# Reading a nanobody interface on a helical archaeal protein

The target is UPF0147 protein MsAm2_02490 from Methanosarcinaceae archaeon Am2, a member of a protein family whose function is uncharacterized. The sequence used here may be one domain of it.

Target sequence: MATDEYNETIAQCVMELDMIANDTSVPRNIRRSVTEIISILQNDNQELFLRATSGLSILSDVSSDPNLPMHTGTLIWSILGKLETIPPEV

The site is a helical surface centred on the aromatic residue W77. Around it lie M70, G73 and T74 on one side, and L80, G81, E84 and T85 on the other. T9 and Q12 add a polar edge, while S60, D61 and S64 sit close to the binder's third loop.

The binder is a nanobody, a single antibody domain that reaches its target mainly through three loops, CDR1, CDR2 and CDR3. Residues are numbered sequentially along each chain, not by an antibody scheme.

Starting nanobody: EVQLVESGGGLVQTGDSLRLSCAASGSISSIYESAWFRQAPGKQRELVARVTSDGDAEYADFAKVRFTISRDTAKQTVYLQMSSLRPEDTAVYYCAVIHSGELYWGQGTQVTVSS

A model of the two together, with the target as the first chain:
Amino acid sequence: MATDEYNETIAQCVMELDMIANDTSVPRNIRRSVTEIISILQNDNQELFLRATSGLSILSDVSSDPNLPMHTGTLIWSILGKLETIPPEV
Amino acid sequence: EVQLVESGGGLVQTGDSLRLSCAASGSISSIYESAWFRQAPGKQRELVARVTSDGDAEYADFAKVRFTISRDTAKQTVYLQMSSLRPEDTAVYYCAVIHSGELYWGQGTQVTVSS
């Protein structure tokens, strides 16, 4: 159903973020921030929309880091696009 | 803050070219990153192309040959030149900007490619 689709989107984003968190070519501060985002997205005590918007906020800040590798930045922008589509529960 | 307005969408035929524009206004410096996304009905919003503050561009695989992103910093405008359009390119195209760690989205412009 629609909720299952958005849970799958979150899971996909977590998987992609986990790749960044374990990529030793990515600066440590970025890997730490990405690990925090993963924790936020997996927080079952929050509804999906709140998880997505909290993660988006931190990830947008990460993407402006001047030390971000080009390929990582491209993946981060892709994840931003996915998280943006998770709607409020109305 | 920053406001984004996309333009240039419309109905075109397979094989046509189209240029999308994204004009940024508000409190923005010349140092920002930008991107074009698209979202077809029932699909996830996907990155088409991005351009860094230094002017380096990266593209999704489907866009690498047929699409070009560019930026005119004097006009605070980002462009997406699309060539050899196909029906599968039909989507709402959104521009996005990151400035000072904040993400901004336009409202989107519809591109429809008929066979």

In this starting pose, the binder's A35, F37, L47, A96, I98 and L103 gather around W77. R50 hydrogen-bonds to T74 and to the backbone of M70, and W105 reaches G81 and E84. The structures and the binding changes below are all a model's predictions; none of them has been measured.

## 1. A57W, A96M and G101Q

Should I expect A57W, A96M and G101Q together to boost binding? No, expect a large predicted decline, so the starting design remains the current lead. In the lead, A57 in CDR2 grazes M70, A96 in CDR3 sits against W77, and G101 in CDR3 lightly meets S60, D61 and S64. The model cannot place this candidate reliably, so there are no new contacts to read. Three larger side chains arriving at once may crowd the surface, but the blame cannot be divided among them.

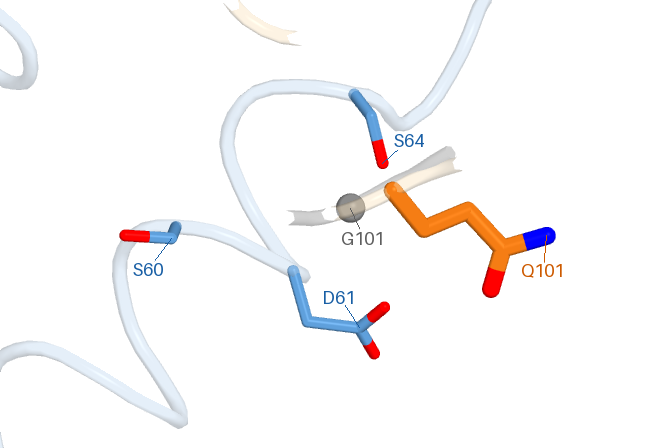
Close-up of G101Q laid onto the earlier design's pose, with the old side chain in gray, the new one in orange and target residues S60, D61 and S64 in blue. Dashes in these pictures mark polar contacts in a single prediction; a bond that most other predictions lack is treated as absent in the text.

## 2. R50N, A57M and L103S

Does the set R50N, A57M and L103S impair binding of this binder to the target? Yes, binding is predicted to be badly impaired, and the lead stays put. R50 in CDR2 bonds to T74 and the M70 backbone while lying along G73, T74 and W77. L103 in CDR3 covers W77 and L80, and A57 only brushes M70. With the replacements, the predicted docking falls apart. Asparagine is shorter than arginine and uncharged, and serine gives up leucine's greasy bulk, so lost reach and lost hydrophobic cover are both plausible causes.

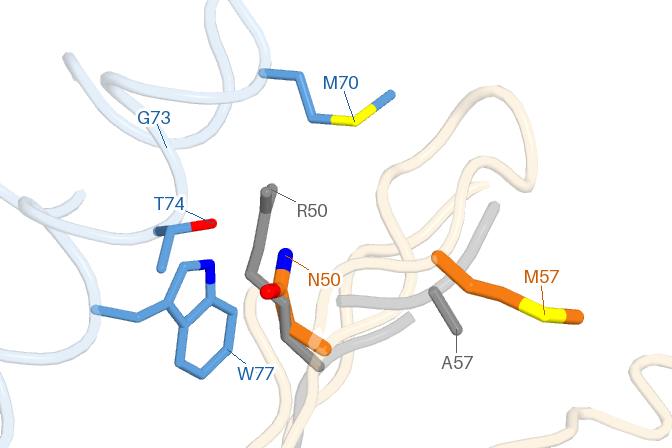
Close-up of R50N and A57M, with target residues M70, G73, T74 and W77.

## 3. R50Q, I98R and L103F

Tell me whether the R50Q, I98R and L103F variant gains or loses affinity for the target. It loses affinity by a wide margin in the prediction, and the lead is unchanged. The starting R50 makes the hydrogen bonds to M70 and T74, while I98 and L103, both in CDR3, rest on W77. No trustworthy arrangement emerges for the new trio. One likely problem is I98R, which puts a charge where a hydrophobic side chain had met an aromatic one, though the candidate does not test it alone.

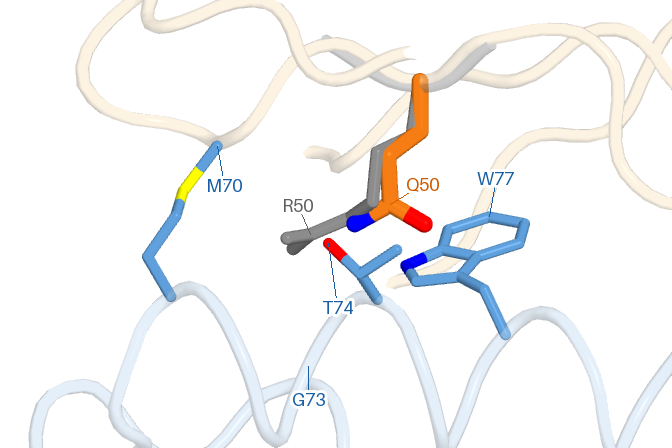
Close-up of R50Q laid onto the earlier design's pose, with target residues M70, G73, T74 and W77.

## 4. R50Q, I98K and G101N

Identify the impact of R50Q, I98K and G101N on the binding strength of this binder. Predicted binding strength decreases sharply, and the lead carries on as before. R50 again gives up its place beside M70, G73, T74 and W77, I98 its hold on W77, and G101 its light touch on S60, D61 and S64. The model finds no dependable replacement for these contacts. Lysine, like arginine, is charged and poorly matched to I98's hydrophobic role, but its share of the loss is unknown.

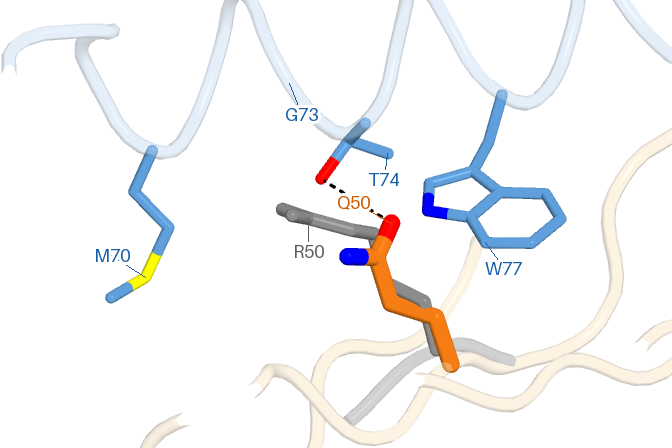
Close-up of R50Q, with target residues M70, G73, T74 and W77.

## 5. S34Y

Does S34Y make this binder a weaker binder of the target? Yes, much weaker by prediction, so the lead is kept. S34 sits in CDR1 and makes only slight contact with W77. With tyrosine there, the modelled complex loses its definition. This is a single replacement, so the loss belongs to it. Tyrosine is far larger than serine, and the likely reason is that there is no room for it beside W77.

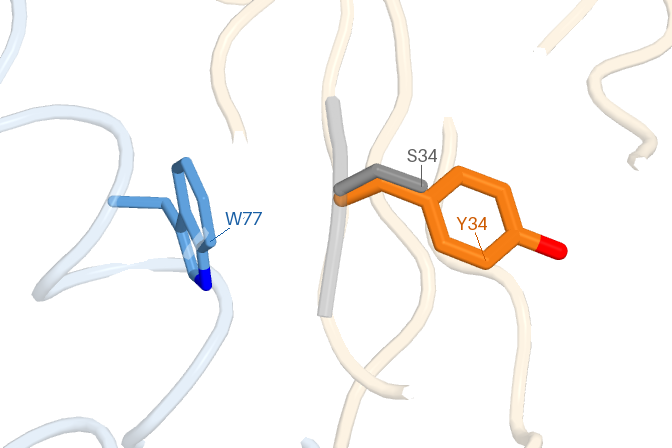
Close-up of S34Y laid onto the earlier design's pose, with target residue W77.

## 6. V97F

Should I expect V97F to boost binding? No, expect no clear change in the prediction, and the lead is not replaced. V97 in CDR3 lightly touches W77, and F97 does the same. Elsewhere, L103 no longer rests against L80. The extra aromatic bulk seems to find no new partner on the target, which fits a flat result.

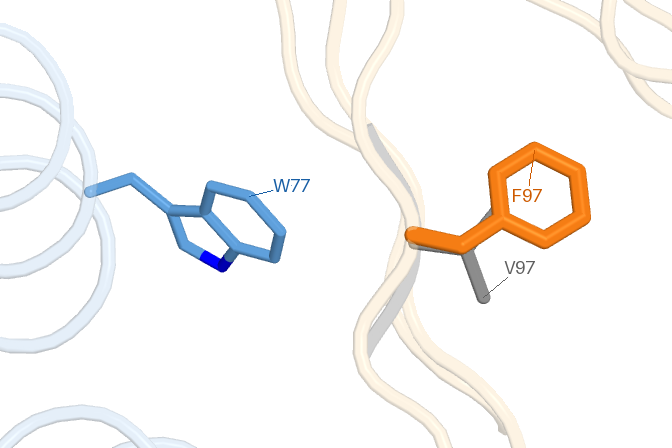
Close-up of V97F, with target residue W77.

## 7. G101A

Does G101A impair binding of this binder to the target? Yes, the predicted impairment is large, and the lead holds. G101 is the CDR3 glycine that skims S60, D61 and S64. Alanine adds just one methyl group, yet the model can no longer settle the complex. The starting contacts are too slight to explain so big an effect.

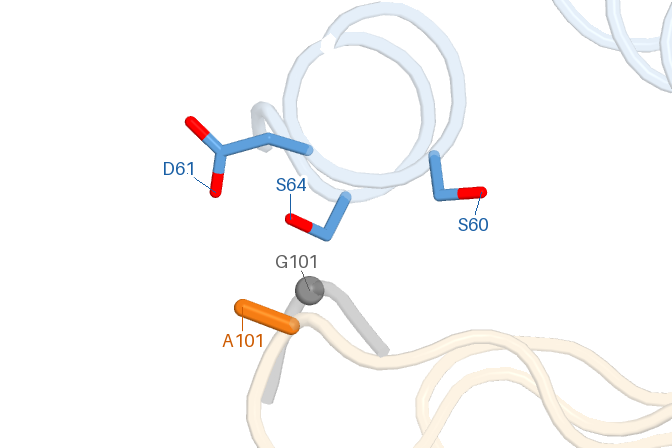
Close-up of G101A laid onto the earlier design's pose, with target residues S60, D61 and S64.

## 8. A57T

Tell me whether the A57T variant gains or loses affinity for the target. It gains affinity in the prediction, plainly enough to become the current lead. Position 57, in CDR2, grazes M70 both before and after. The one recorded gain is at a distance, where the framework residue Q44 now lies against K82. Threonine is only modestly larger than alanine and adds a hydroxyl, but the direct contacts do not show why that helps.

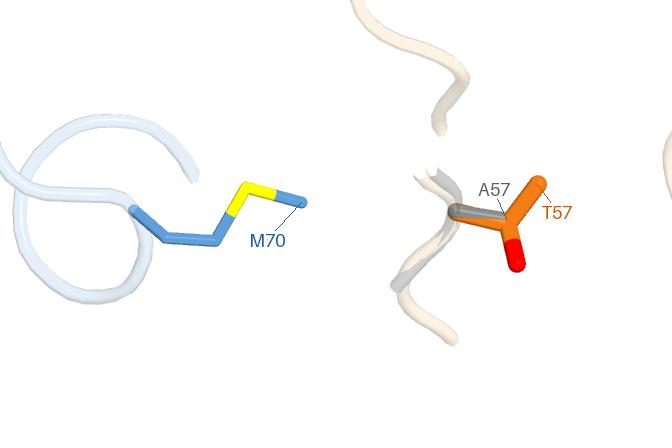
Close-up of A57T, with target residue M70.

## 9. S34R, I98E and G101N

Identify the impact of S34R, I98E and G101N on the binding strength of this binder. Predicted binding strength drops a long way, so the A57T design is still the lead. There, S34 and I98 both meet W77, the first lightly and the second firmly, and G101 skims S60, D61 and S64. The changed binder gets no reliable placement. I98E swaps a hydrophobic side chain for a negative charge, a poor match for an aromatic partner, but S34R and G101N came with it and may share the cost.

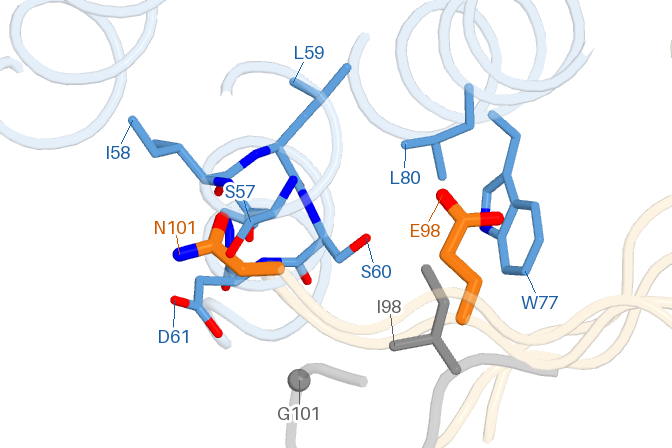
Close-up of I98E and G101N laid onto the earlier design's pose, with target residues including S60, D61, W77 and L80.

## 10. E33Q, S34A and H99D

Does the set E33Q, S34A and H99D make this binder a weaker binder of the target? No, a stronger one by prediction, and this candidate, which also keeps A57T, becomes the current lead. In CDR1, E33 had hydrogen-bonded to W77. Q33 keeps that bond, adds others to S63 and its backbone, and lies against W77. A34 touches W77 as lightly as S34 did, and position 99 in CDR3 has no lasting target contact either way. L103 loses its packing against L80. The neutral amide of glutamine may suit this polar spot better than a negative charge, but the three replacements were never separated.

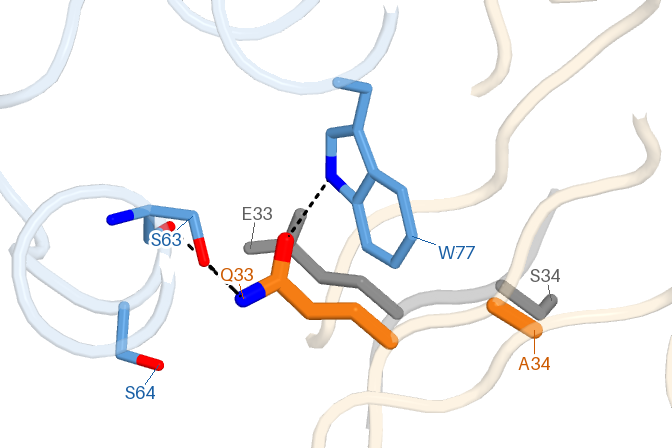
Close-up of E33Q and S34A, with target residues S63, S64 and W77.

## 11. Y32F, Q33E and E102K

Should I expect Y32F, Q33E and E102K to boost binding? No, expect a large predicted decline, with the lead left as it was. Q33 holds S63 and W77, while Y32 in CDR1 and E102 in CDR3 have no lasting contact with the target. The model loses confidence in the whole complex. Q33E gives up the amide, yet glutamate at 33 was workable in the starting design, so the contacts do not fully account for the fall.

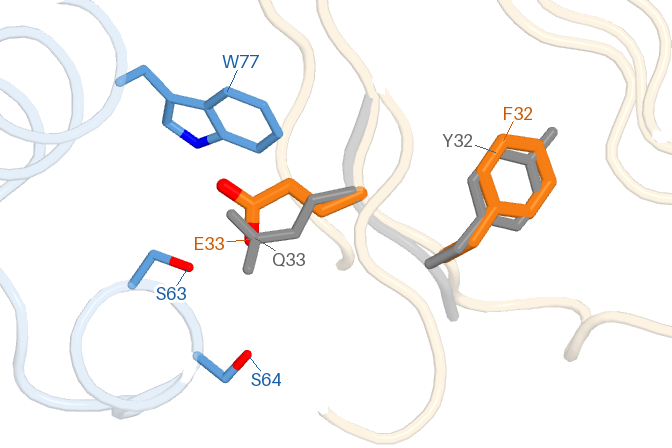
Close-up of Q33E and Y32F laid onto the earlier design's pose, with target residues S63, S64 and W77.

## 12. R50Q, G101T and L103Q

Does the set R50Q, G101T and L103Q impair binding of this binder to the target? Yes, severely according to the prediction, and the lead does not move. R50 now lies against M70 as well as G73, T74 and W77, and keeps its hydrogen bonds to T74 and the M70 backbone. G101 and L103 make only slight contacts. None of this survives in a dependable pose. Losing arginine's charge and length is a reasonable suspect, though two CDR3 changes accompany it.

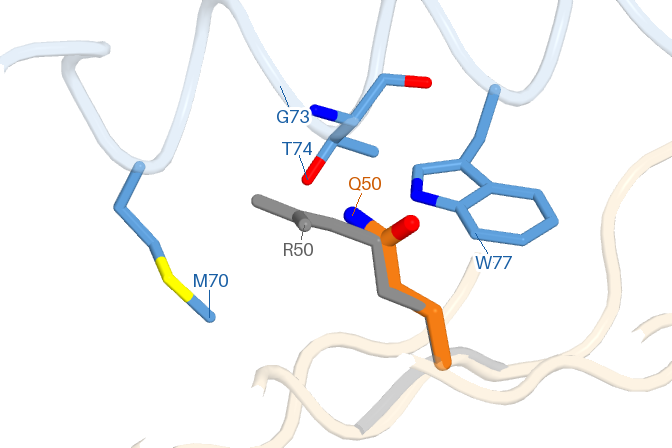
Close-up of R50Q laid onto the earlier design's pose, with target residues M70, G73, T74 and W77.

## 13. A96F

Tell me whether the A96F variant gains or loses affinity for the target. It loses a great deal of affinity in the prediction, so the lead stands. A96 sits against W77, and F96 keeps that contact and adds L80. G101 also gains a hydrogen bond from its own backbone to S60. In exchange, R45 in the framework leaves G81 and T85, and R50 leaves M70. The larger ring probably pushes its neighbours out of place, costing more than it brings.

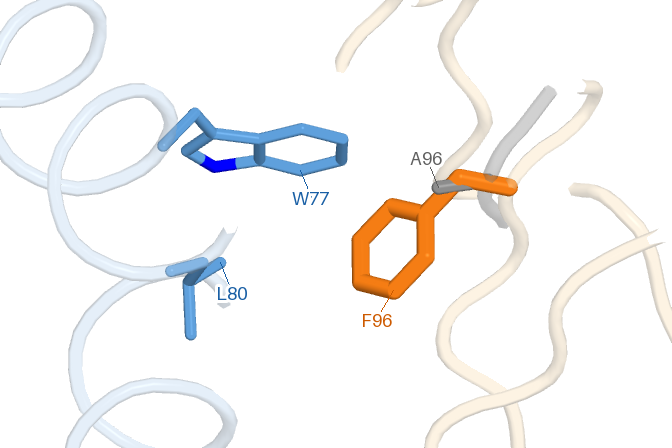
Close-up of A96F, with target residues W77 and L80.

## 14. I98T

Identify the impact of I98T on the binding strength of this binder. Predicted binding strength decreases greatly, and the lead is retained. In the lead, I98 rests on S60 and W77. T98 keeps no lasting contact, the binder shifts on the target, and R50 loses both its hydrogen bond to the M70 backbone and its packing against M70. Threonine is smaller and more polar than isoleucine, so it probably anchors less well against W77.

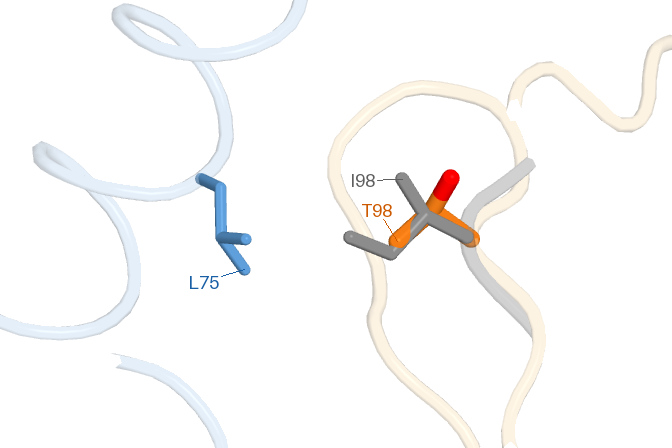
Close-up of I98T, with the old binder laid onto the new pose and target residue L75.

## 15. A96L

Does A96L make this binder a weaker binder of the target? Yes, far weaker by prediction, and the lead survives. L96 still meets W77, and there are gains nearby: E58 against T74, L103 against L56, and a hydrogen bond from G101's backbone to S60. R50, however, loses its packing against M70. As with phenylalanine, extra size at 96 seems to disturb the surrounding fit, even though the local contact count looks healthy.

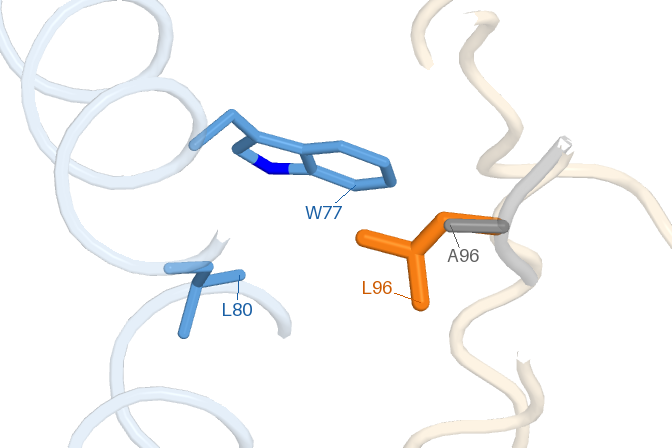
Close-up of A96L, with target residues W77 and L80.

## 16. A35Y, D56S and G101A

Should I expect A35Y, D56S and G101A to boost binding? No, expect a steep predicted decline, with no change of lead. A35 in CDR1 lies against W77, D56 in CDR2 against M70, and G101 skims S60, D61 and S64. The model offers no firm pose for the new version. G101A was costly alone in the starting design, and a bulky tyrosine in place of A35 could well add to the trouble.

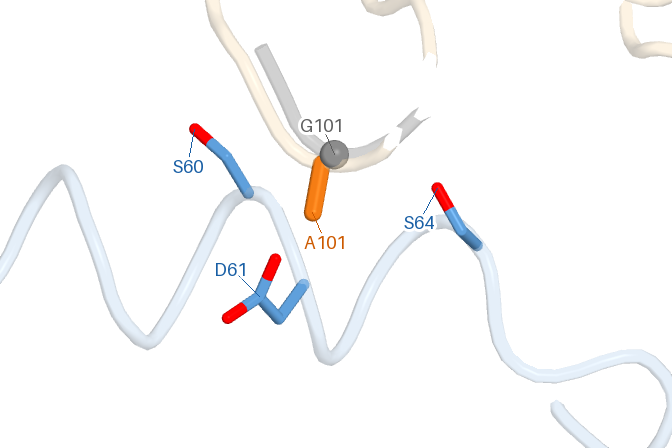
Close-up of G101A laid onto the earlier design's pose, with target residues S60, D61 and S64.

## 17. R50K, T52Y and G101T

Does the set R50K, T52Y and G101T impair binding of this binder to the target? Yes, heavily in the prediction, and the lead is untouched. R50 bridges M70, G73, T74 and W77, T52 in CDR2 lies against M70, and G101 makes its usual slight contacts. The docking becomes uncertain throughout. Lysine preserves the positive charge but has fewer hydrogen-bonding groups than arginine, so charge alone may not be enough at 50. The other two changes leave that open.

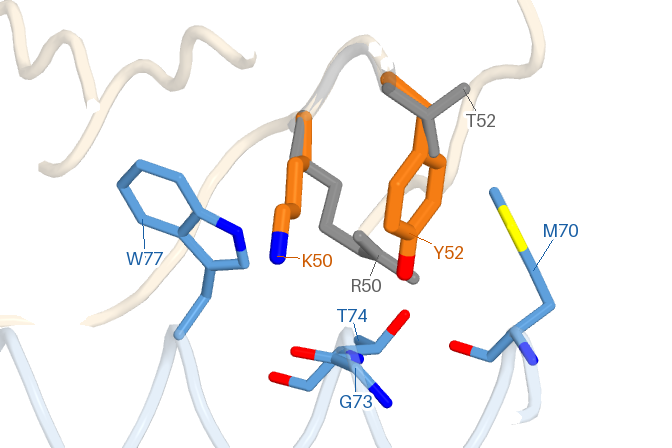
Close-up of R50K and T52Y laid onto the earlier design's pose, with target residues M70, G73, T74 and W77.

## 18. A35G, R50M and G101R

Tell me whether the A35G, R50M and G101R variant gains or loses affinity for the target. Neither, as far as the prediction can tell, so the lead is kept. G35 touches W77 more lightly than A35 did. M50 keeps only W77, giving up the contacts with M70, G73 and T74. Meanwhile R101 forms a salt bridge with D61, and L103 regains L80. The new pairing of opposite charges may offset what was lost at 50, though the three changes were only tried together.

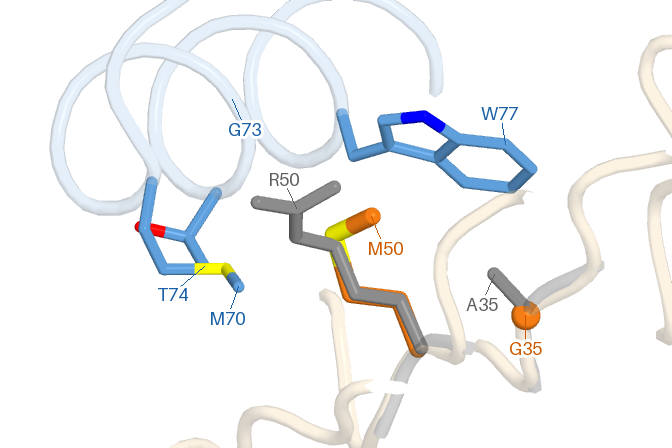
Close-up of R50M and A35G, with target residues M70, G73, T74 and W77.

## Where the sequence ends up

The best design is the one carrying A57T, E33Q, S34A and H99D. Its predicted binding is far better than the starting design's, and its modelled interface is confident.

Final nanobody: EVQLVESGGGLVQTGDSLRLSCAASGSISSIYQAAWFRQAPGKQRELVARVTSDGDTEYADFAKVRFTISRDTAKQTVYLQMSSLRPEDTAVYYCAVIDSGELYWGQGTQVTVSS

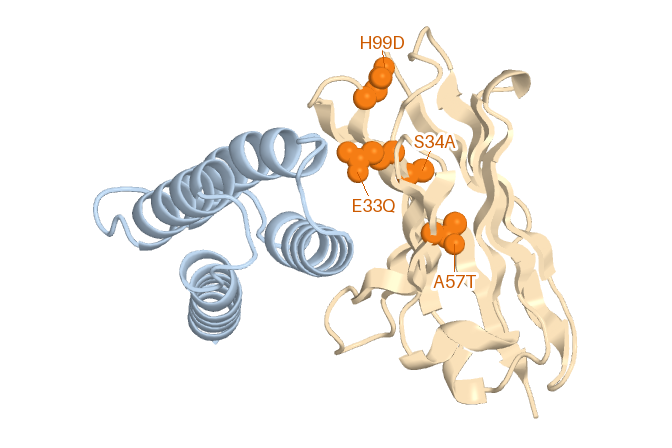
The whole final complex, with the target in pale blue, the binder in pale orange and the side chains that differ from the start as orange spheres.

## What this target wants from a binder

The predictions favor a binder built closely around W77. Small or hydrophobic side chains do most of that work: A35, F37, L47, A96 and I98. Position 96 should stay small, since leucine and phenylalanine each cost a great deal alone despite keeping W77. Position 98 should stay hydrophobic. Threonine alone was costly, and arginine, lysine and glutamate appeared only in groups that failed.

Around that core, polar side chains need matching partners. Arginine at 50 serves M70 and T74, and every group with asparagine, glutamine or lysine there fell sharply. Methionine held level, but only alongside G101R and A35G, so arginine is the safer choice rather than a proven necessity. Glutamine at 33 reaches S63 and W77 and belongs to the improved trio, though its own share is unknown. In the framework, W105 meets G81 and E84, while Q44 and R45 extend the edge toward Q12, K82, G81 and T85.

Lightly touching positions still matter. Threonine at 57 is favored by a clean single test. At 34, tyrosine is best avoided, while alanine is compatible with the best design. Glycine at 101 is the cautious choice: alanine alone was costly, and only arginine, with D61 as a partner, appeared in a group that held level. Position 97 tolerates phenylalanine without reward. The broader lesson is to judge a replacement by the whole interface, because a new contact at one position can cost several at its neighbours.